A binder for this site has to satisfy two kinds of chemistry at once. Leucine, valine and phenylalanine side chains offer greasy surface to cover, but they lie among arginines, aspartates and serines, polar groups that need new partners if water is pushed away. The target is the N-terminal domain-containing protein of a bacterial M17 leucyl aminopeptidase, and the binder is a nanobody of 118 residues.

Target sequence: MNVSTHELGLGGLDSLREVDALCLFVAEDDRPLPGIAGYVDWRLCGALSRVLQSGFFVGSRDDSLLLPSDGGFTVPRVFVLGLGRRGGMDAAALGEALASAGQVLARAKVDAVALEIPGQGALDDSARLSAFQERFLPAFKGKKVAVLADKEFARRLPSRKG

Starting nanobody: EVQLVESGGGLVQPGGSLRLSCTASGMIDGIVAMGWYRQAPGNQRELAATITSDGDTTYADSVKGRFTISRDKNTVYLQMNSLKPEDTAVYYCHLFLRISPRLRELYWGQGTQVTVSS

This is the structural model for those sequences.
Amino acid sequence: MNVSTHELGLGGLDSLREVDALCLFVAEDDRPLPGIAGYVDWRLCGALSRVLQSGFFVGSRDDSLLLPSDGGFTVPRVFVLGLGRRGGMDAAALGEALASAGQVLARAKVDAVALEIPGQGALDDSARLSAFQERFLPAFKGKKVAVLADKEFARRLPSRKG
Amino acid sequence: EVQLVESGGGLVQPGGSLRLSCTASGMIDGIVAMGWYRQAPGNQRELAATITSDGDTTYADSVKGRFTISRDKNTVYLQMNSLKPEDTAVYYCHLFLRISPRLRELYWGQGTQVTVSS
Repeated sequence: MNVSTHELGLGGLDSLREVDALCLFVAEDDRPLPGIAGYVDWRLCGALSRVLQSGFFVGSRDDSLLLPSDGGFTVPRVFVLGLGRRGGMDAAALGEALASAGQVLARAKVDAVALEIPGQGALDDSARLSAFQERFLPAFKGKKVAVLADKEFARRLPSRKG
Repeated sequence: EVQLVESGGGLVQPGGSLRLSCTASGMIDGIVAMGWYRQAPGNQRELAATITSDGDTTYADSVKGRFTISRDKNTVYLQMNSLKPEDTAVYYCHLFLRISPRLRELYWGQGTQVTVSS
């Protein structure tokens, strides 16, 4: 399993190497944008927030958006996946969102992806990790996955061993 | 592969009119929406007008009643009447294109300058 961890923030985003897509998760009811999505929006000069304001993408379940590249990162493609409502999210809903993300990214021929695992604040870290391992990682078997995480969550992830 | 070609900008006096156009080149199937954002100097890019494939329109409050968006196939038009100095901005065409069942892609044009000044 080729999983690496990176700091949750601008430093972690800037440390990404050999990643061809960044995958963001956006809930309908999360405003302002939390976590890595907020940092990415800042680097894109509010481009994601402006799309959300237009109403053409609101974070609905099973909706996703590929943003245009503008050179704000070393990562060429930014995908945004809707989570639906964060309120009342359970492990099954998180799992479906992660599985859907895997399908979207696989169809787009993403070979190396960076993401923050969604569900923080709604589910505990054990549930978030289990959903990621069971529902997302199978789409990236033999491929690179970079996880942006805080220190506490990062300790739960497999470390790189060689 | 998909490109947006914008035209129609320029310099105009207050109270004047301009018509912007934007054409999506290539074999385009699956248009969800087209429209215009604008960015004034020192400001963030903001929505001006959009039109969906069903013909539903949305306008920023600042342009309602003065701007009219329309679409003919792969081309979107923005008729801008009663122009004010605060309409001065770079206008960016945008396209939302459905590229697979669960994925839409957003495209931007390179922008066209509109200047409202005497």

The structures here are computed, and every effect on binding is a prediction drawn from them, with nothing measured. Each step makes substitutions in the template, meaning the best design so far. Residues are numbered sequentially along each chain, without an antibody numbering scheme.

Step 1. Is a variant with F96I, R102Y, L103V and L106I, all in the CDR3 loop, a poorer binder than the starting template?

Result: Yes, it is predicted to be far poorer. In the template, binder Phe96 touches target Val51, Phe56 and Leu65. Binder Arg102 and Leu106 form backbone hydrogen bonds with Ser64 and Leu66 of a target strand, while binder Leu103 lies over that strand and reaches target Phe79 and Val104. The variant cannot be placed reliably, and no single substitution can be blamed.

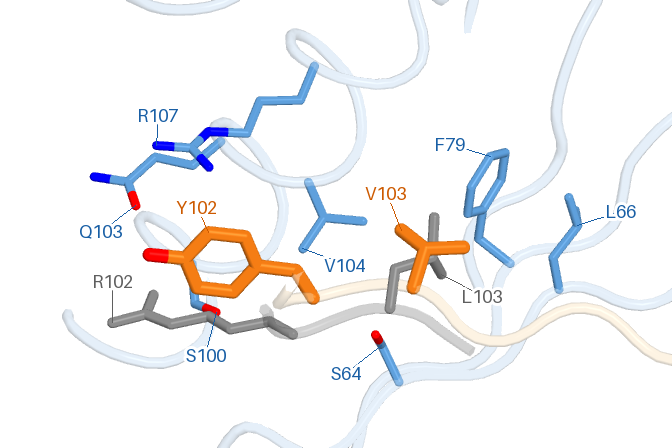
R102Y and L103V near target Ser64, Leu66, Phe79 and Val104, with old side chains gray, new ones orange and target residues blue. These views use one predicted model apiece and draw its polar contacts as dashes; the description keeps to bonds found in a majority of the models.

Step 2. Better, worse or tie: which describes L106F alone?

Result: Worse, by prediction. Besides its backbone bond to target Leu66, binder Leu106 rests its side chain against target Pro68. With phenylalanine, no dependable binding geometry emerges. A rigid ring may fit this spot less well than leucine does.

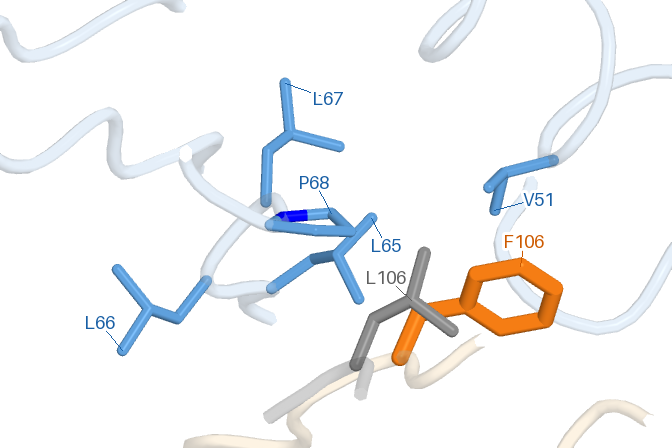
L106F beside target Val51, Leu66 and Pro68.

Step 3. Does F96Y, in CDR3, enhance binding?

Result: Yes, it enhances predicted binding, and Tyr96 joins the template. Like phenylalanine, the tyrosine contacts target Phe56 and Leu65, though the contact with target Val51 drops away. These contacts do not explain the gain. One possibility is that the added hydroxyl suits the polar rim of the patch while the ring keeps covering its greasy center.

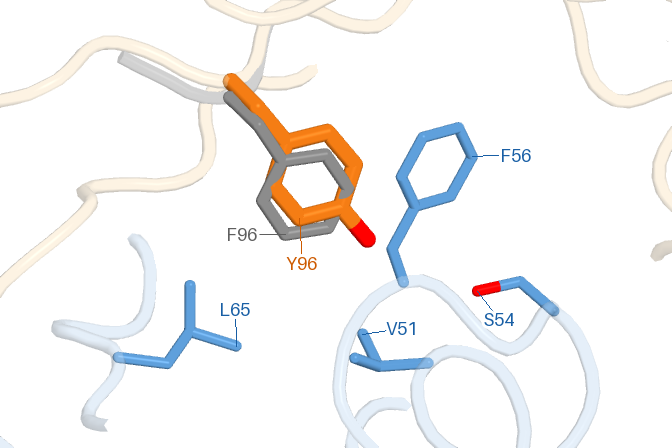
F96Y among target Val51, Ser54, Phe56 and Leu65.

Step 4. Does combining T50S in CDR2 with Y96L, S100D and L106R in CDR3 make a poorer binder?

Result: Yes, a far poorer one in the model. Binder Thr50 and Tyr96 both lean on target Phe56 in the template, and both become smaller. Binder Ser100, which only grazes target Arg107, gains a charge, as does the position facing target Pro68. Lost hydrophobic packing is a plausible cause, but there is no trustworthy complex to inspect.

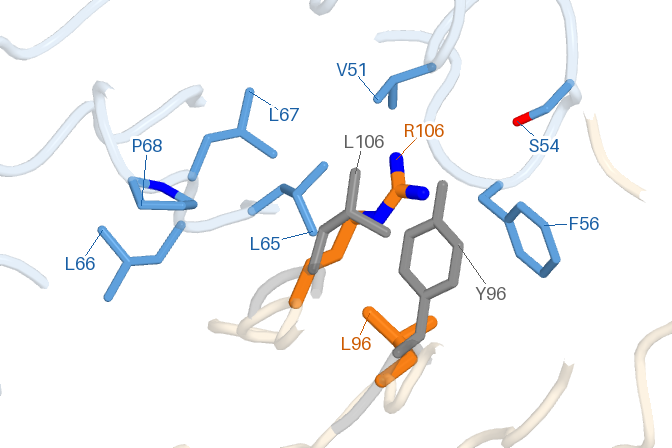
L106R and Y96L, with target Phe56, Leu65 and Pro68.

Step 5. Is A33G, in CDR1, better, worse or a tie?

Result: A predicted tie, so the template keeps Ala33. The alanine methyl sits against target Phe56, which glycine hardly reaches, but binder Thr52 now meets that ring. Binder Tyr37 also trades its contacts with target Ser54 for a hydrogen bond to the backbone of target Arg50. The gains and losses may simply cancel.

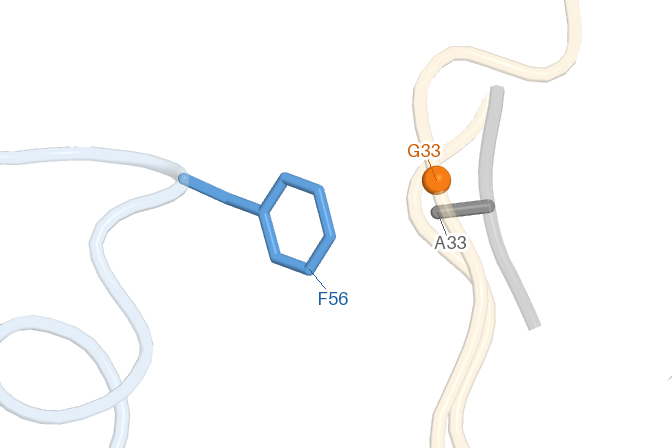
A33G next to target Phe56.

Step 6. Do T50L, R102Y, R104M and L106Y together enhance binding?

Result: No, they sharply reduce predicted binding. In the template, binder Arg104 forms a salt bridge with target Asp63, hydrogen bonds to the backbone of target Phe56, and pairs its own backbone with target Ser64 and Leu66. This variant changes it along with strand-pairing binder residues 102 and 106 and a neighbor of target Phe56. It finds no convincing placement, and the individual effects cannot be separated.

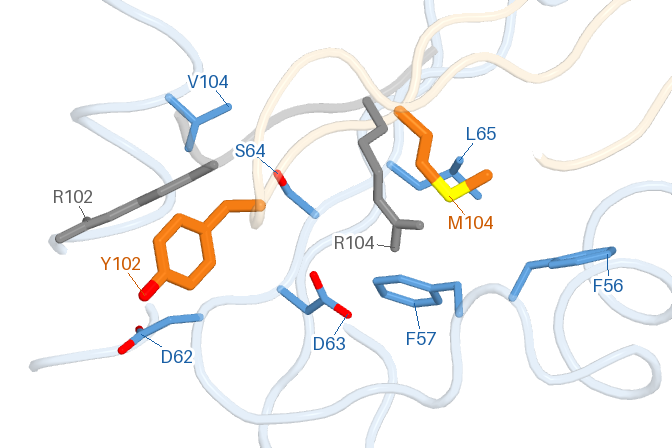
R104M and R102Y near target Phe56, Asp63 and Ser64.

Step 7. Is the A33F variant a poorer binder than the template?

Result: Yes, it is computed to be much poorer. Binder Ala33 already touches target Phe56 with just a methyl group. Aromatic rings often pack well together, but there is probably no room for another here. Crowding remains an inference, since the variant has no reliable pose of its own.

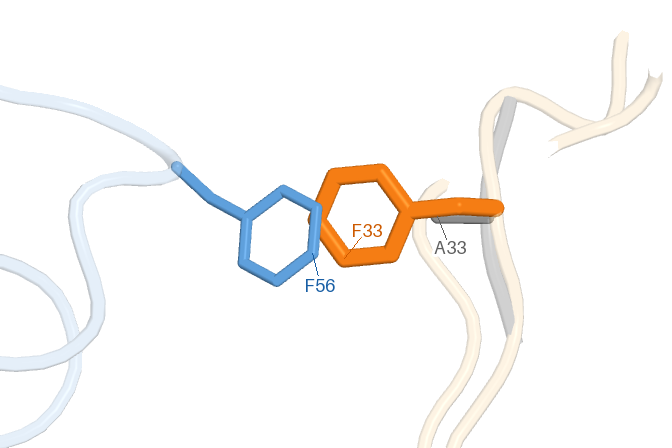
A33F beside target Phe56, with the variant laid onto the template's pose.

Step 8. Which tag fits A33V, T50L, L103S and R104G together: better, worse or tie?

Result: Worse, by a wide predicted margin. Binder positions 33 and 50 grow bulkier beside target Phe56, while CDR3 gives up the leucine that reaches target Phe79 and the arginine that pairs with target Asp63. Glycine may also loosen the loop. Any of these could contribute, and the modelled complex is too uncertain to tell.

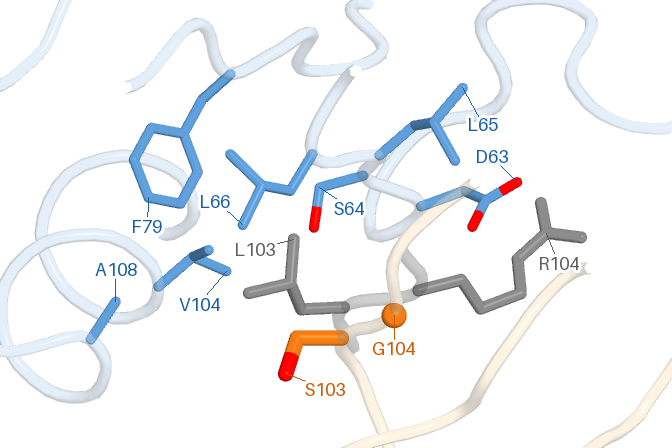
R104G and L103S overlaid on the template's pose, near target Asp63, Ser64, Leu65 and Phe79.

Step 9. Does the CDR3 set S100E, P101M, R104S and L106F enhance binding?

Result: No, predicted binding falls steeply, and no clear docking arrangement remains. The set includes L106F, already unfavorable alone in step 2. It also removes the binder's Arg104 side chain and replaces binder Pro101, which lies against target Arg107 and may stiffen the loop. Any attraction between the new glutamate and that target arginine appears insufficient to compensate.

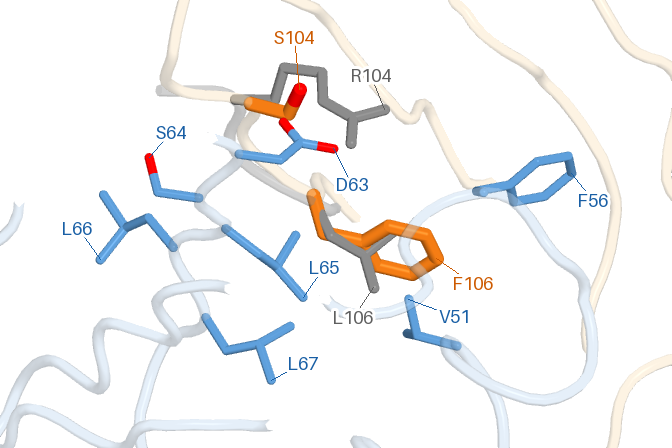
R104S and L106F along target Asp63, Ser64, Leu65 and Leu66.

Step 10. Does I31F in CDR1, together with Y96F, S100D and R104I, give a poorer binder?

Result: No, an equivalent one by prediction, and the template stays. Binder Ile104 loses the salt bridge to target Asp63 and the bond to target Phe56, yet keeps the backbone pairing with target Ser64 and Leu66. Binder Asp100 gains a salt bridge with target Arg107, perhaps offsetting that loss. Binder Phe96 regains target Val51, and position 31 has no lasting contact either way. In this combination, arginine at 104 is dispensable.

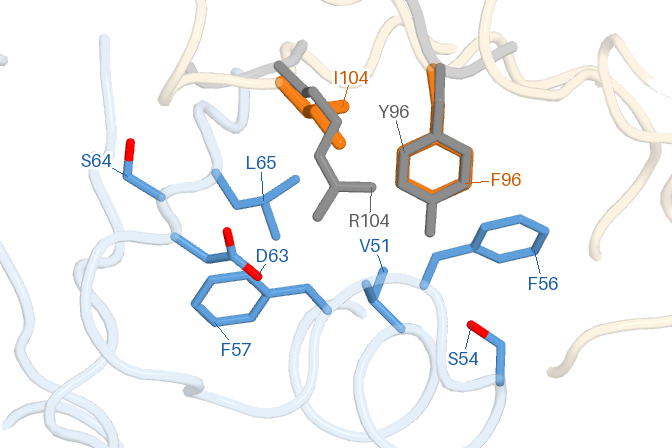
R104I and Y96F, with target Val51, Phe56, Asp63 and Ser64.

Step 11. Does L106M come out better, worse or tied?

Result: Worse in the prediction. Methionine preserves the backbone bond to target Leu66 and the contact with target Pro68, and even reaches target Val51. Elsewhere, binder Tyr37 loses its hold on target Ser54. That loss, or the cost of ordering a more flexible side chain, may outweigh the added contact.

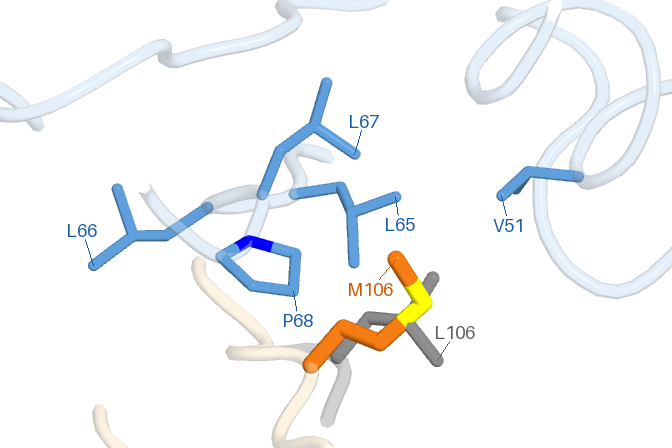
L106M beside target Val51, Leu66 and Pro68.

Step 12. Does pairing A33G with D54G, in CDR2, enhance binding?

Result: No, predicted binding is essentially unaltered, and neither substitution is kept. Binder Gly33 again only brushes target Phe56. Binder position 54 makes no consistent target contact as aspartate or glycine, which fits the lack of effect.

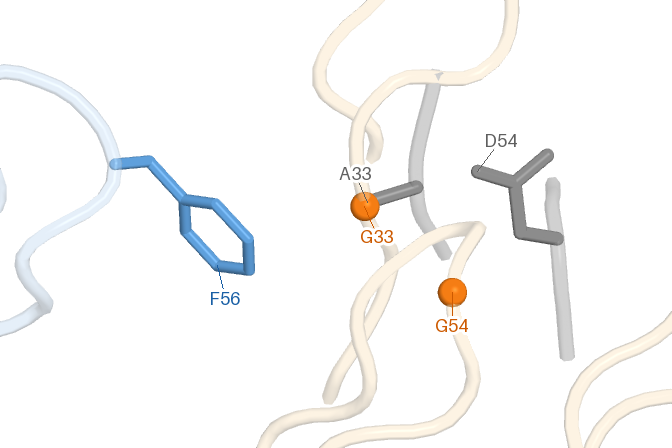
A33G and D54G, shown with target Phe56.

Step 13. Is a variant with A33G and S100T a poorer binder?

Result: No, it is modelled as equivalent, leaving the template unchanged. With its extra methyl, binder Thr100 settles against target Arg107, but binder Pro101 loses its contact there. Binder Tyr37 shifts from target Ser54 to Arg50, and binder Tyr96 picks up target Val51. The contacts seem to be redistributed with little net benefit.

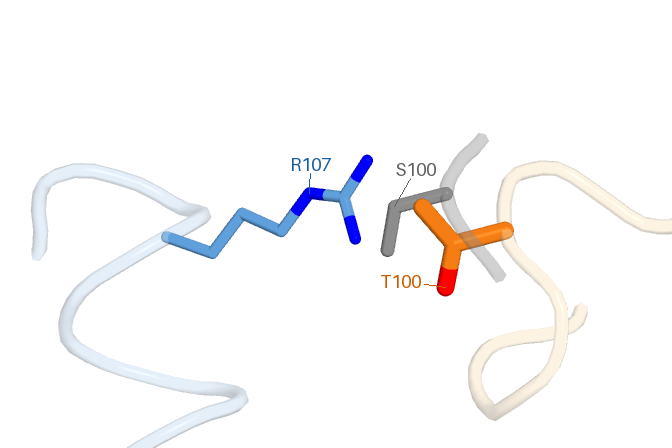
S100T next to target Arg107.

Step 14. Better, worse or tie for Y96F with Y107D, both in CDR3?

Result: Worse, as computed. Binder Phe96 keeps target Phe56 but loses Leu65, and binder Ala33 and Thr50 slip off that same phenylalanine. Binder position 107 only skims target Pro68 before and after. Undoing the gain of step 3 may account for the decline, though the new aspartate could contribute.

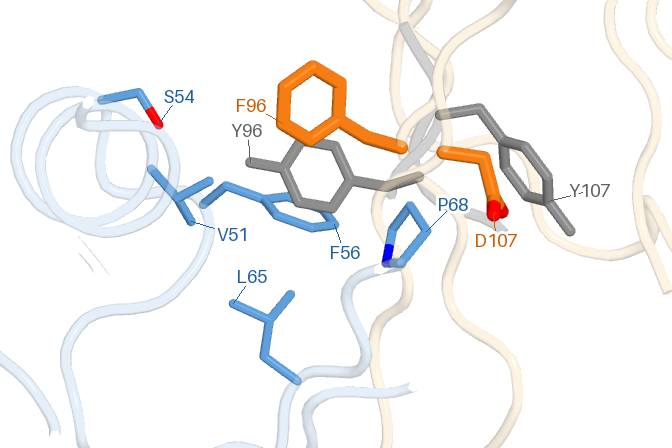
Y96F and Y107D, with target Phe56, Leu65 and Pro68.

Step 15. Do L103D and R104K, neighbors in CDR3, enhance binding?

Result: Yes, predicted binding improves, and both enter the template. Binder Asp103 exchanges leucine's hydrophobic contacts for a hydrogen bond to target Ser64 and a salt bridge with target Arg107. Binder Lys104 keeps the strand pairing and the bond to the backbone of target Phe56, though it lacks the bridge to target Asp63.

Elsewhere, binder Val32 meets target Phe56, binder Tyr37 moves from target Ser54 to Arg50, and binder Arg102 bonds to the backbone of target Arg61. The nearby positive charge may be what makes aspartate acceptable at 103, but neither substitution can claim the gain alone.

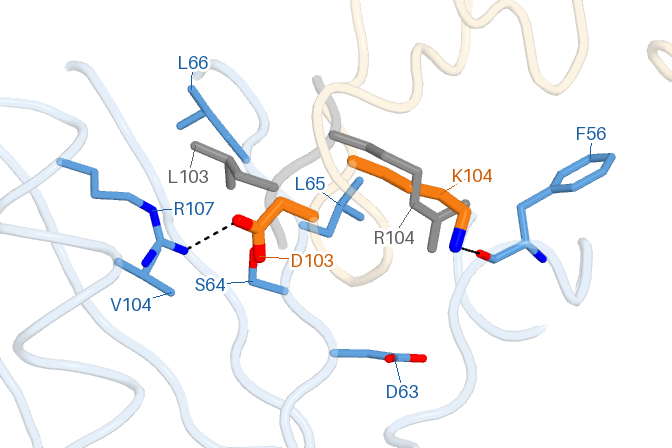
R104K and L103D near target Phe56, Asp63, Ser64 and Arg107.

Step 16. Do A33G, T52S, S100T and D103L, spread over all three CDRs, make a poorer binder?

Result: No, a better one by prediction, and it becomes the template. The restored binder Leu103 gives up aspartate's polar bonds to lie against target Ser64, Leu65 and Phe79, while binder Thr100 contacts target Arg107. Binder Gly33 and Ser52 ease away from target Phe56.

In the framework, binder Tyr37 and Arg45 gain hydrogen bonds with target Arg50, and binder Gln44 meets target Cys45. Binder Arg102 loses contacts with target Arg61, Asp62 and Asp63. The smaller side chains may let the nanobody seat differently, but the credit belongs to the whole set.

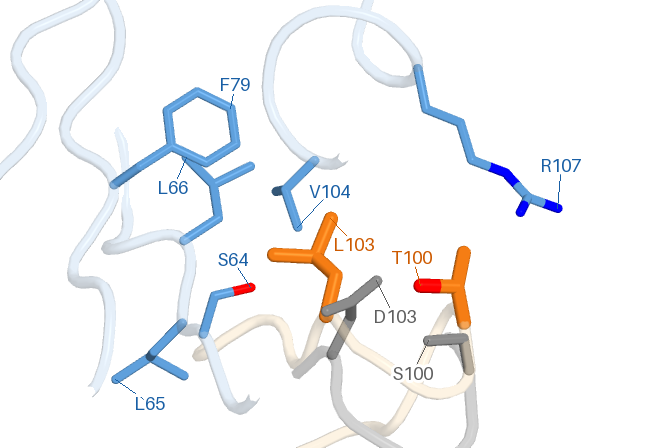
D103L and S100T, with target Ser64, Leu65, Phe79 and Arg107.

The design from step 16 is the best overall and is predicted to bind far better than the start, with a confidently modelled interface. It carries A33G, T52S, F96Y, S100T and R104K, with position 103 back at its original leucine.

Final nanobody: EVQLVESGGGLVQPGGSLRLSCTASGMIDGIVGMGWYRQAPGNQRELAATISSDGDTTYADSVKGRFTISRDKNTVYLQMNSLKPEDTAVYYCHLYLRITPRLKELYWGQGTQVTVSS

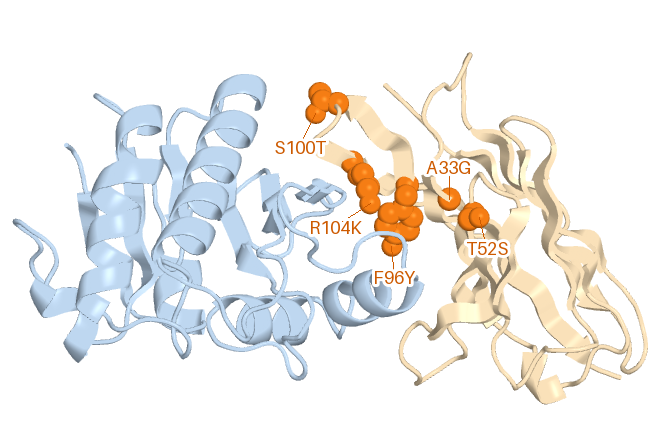
The whole final complex, with the target pale blue, the binder pale orange and side chains that differ from the start as orange spheres.

The predictions favor a CDR3 that runs along the target strand, with the backbones of binder residues 102, 104 and 106 bonded to target Ser64 and Leu66. Leucine is preferred at binder 106, against target Pro68. Binder Arg102 stays throughout, though it is never varied alone. Lysine serves at 104, where it bridges to target Asp63 in the final model, and isoleucine is tolerated in one combination. Binder 103 can use leucine to reach target Phe79, as the best design does, or aspartate to engage target Arg107, which threonine at binder 100 also contacts.

Around target Phe56, the models favor tyrosine at binder 96, which also hydrogen bonds to target Ser54 in the final complex, with glycine or alanine at 33 and threonine retained at 50. Binder framework residues Tyr37 and Arg45 extend the interface to target Arg50. The clearest things to avoid are a bulky ring at binder 33 and phenylalanine or methionine at 106. Combinations that replace several strand-pairing residues at once, or remove the ring at 96, are also predicted to fare badly.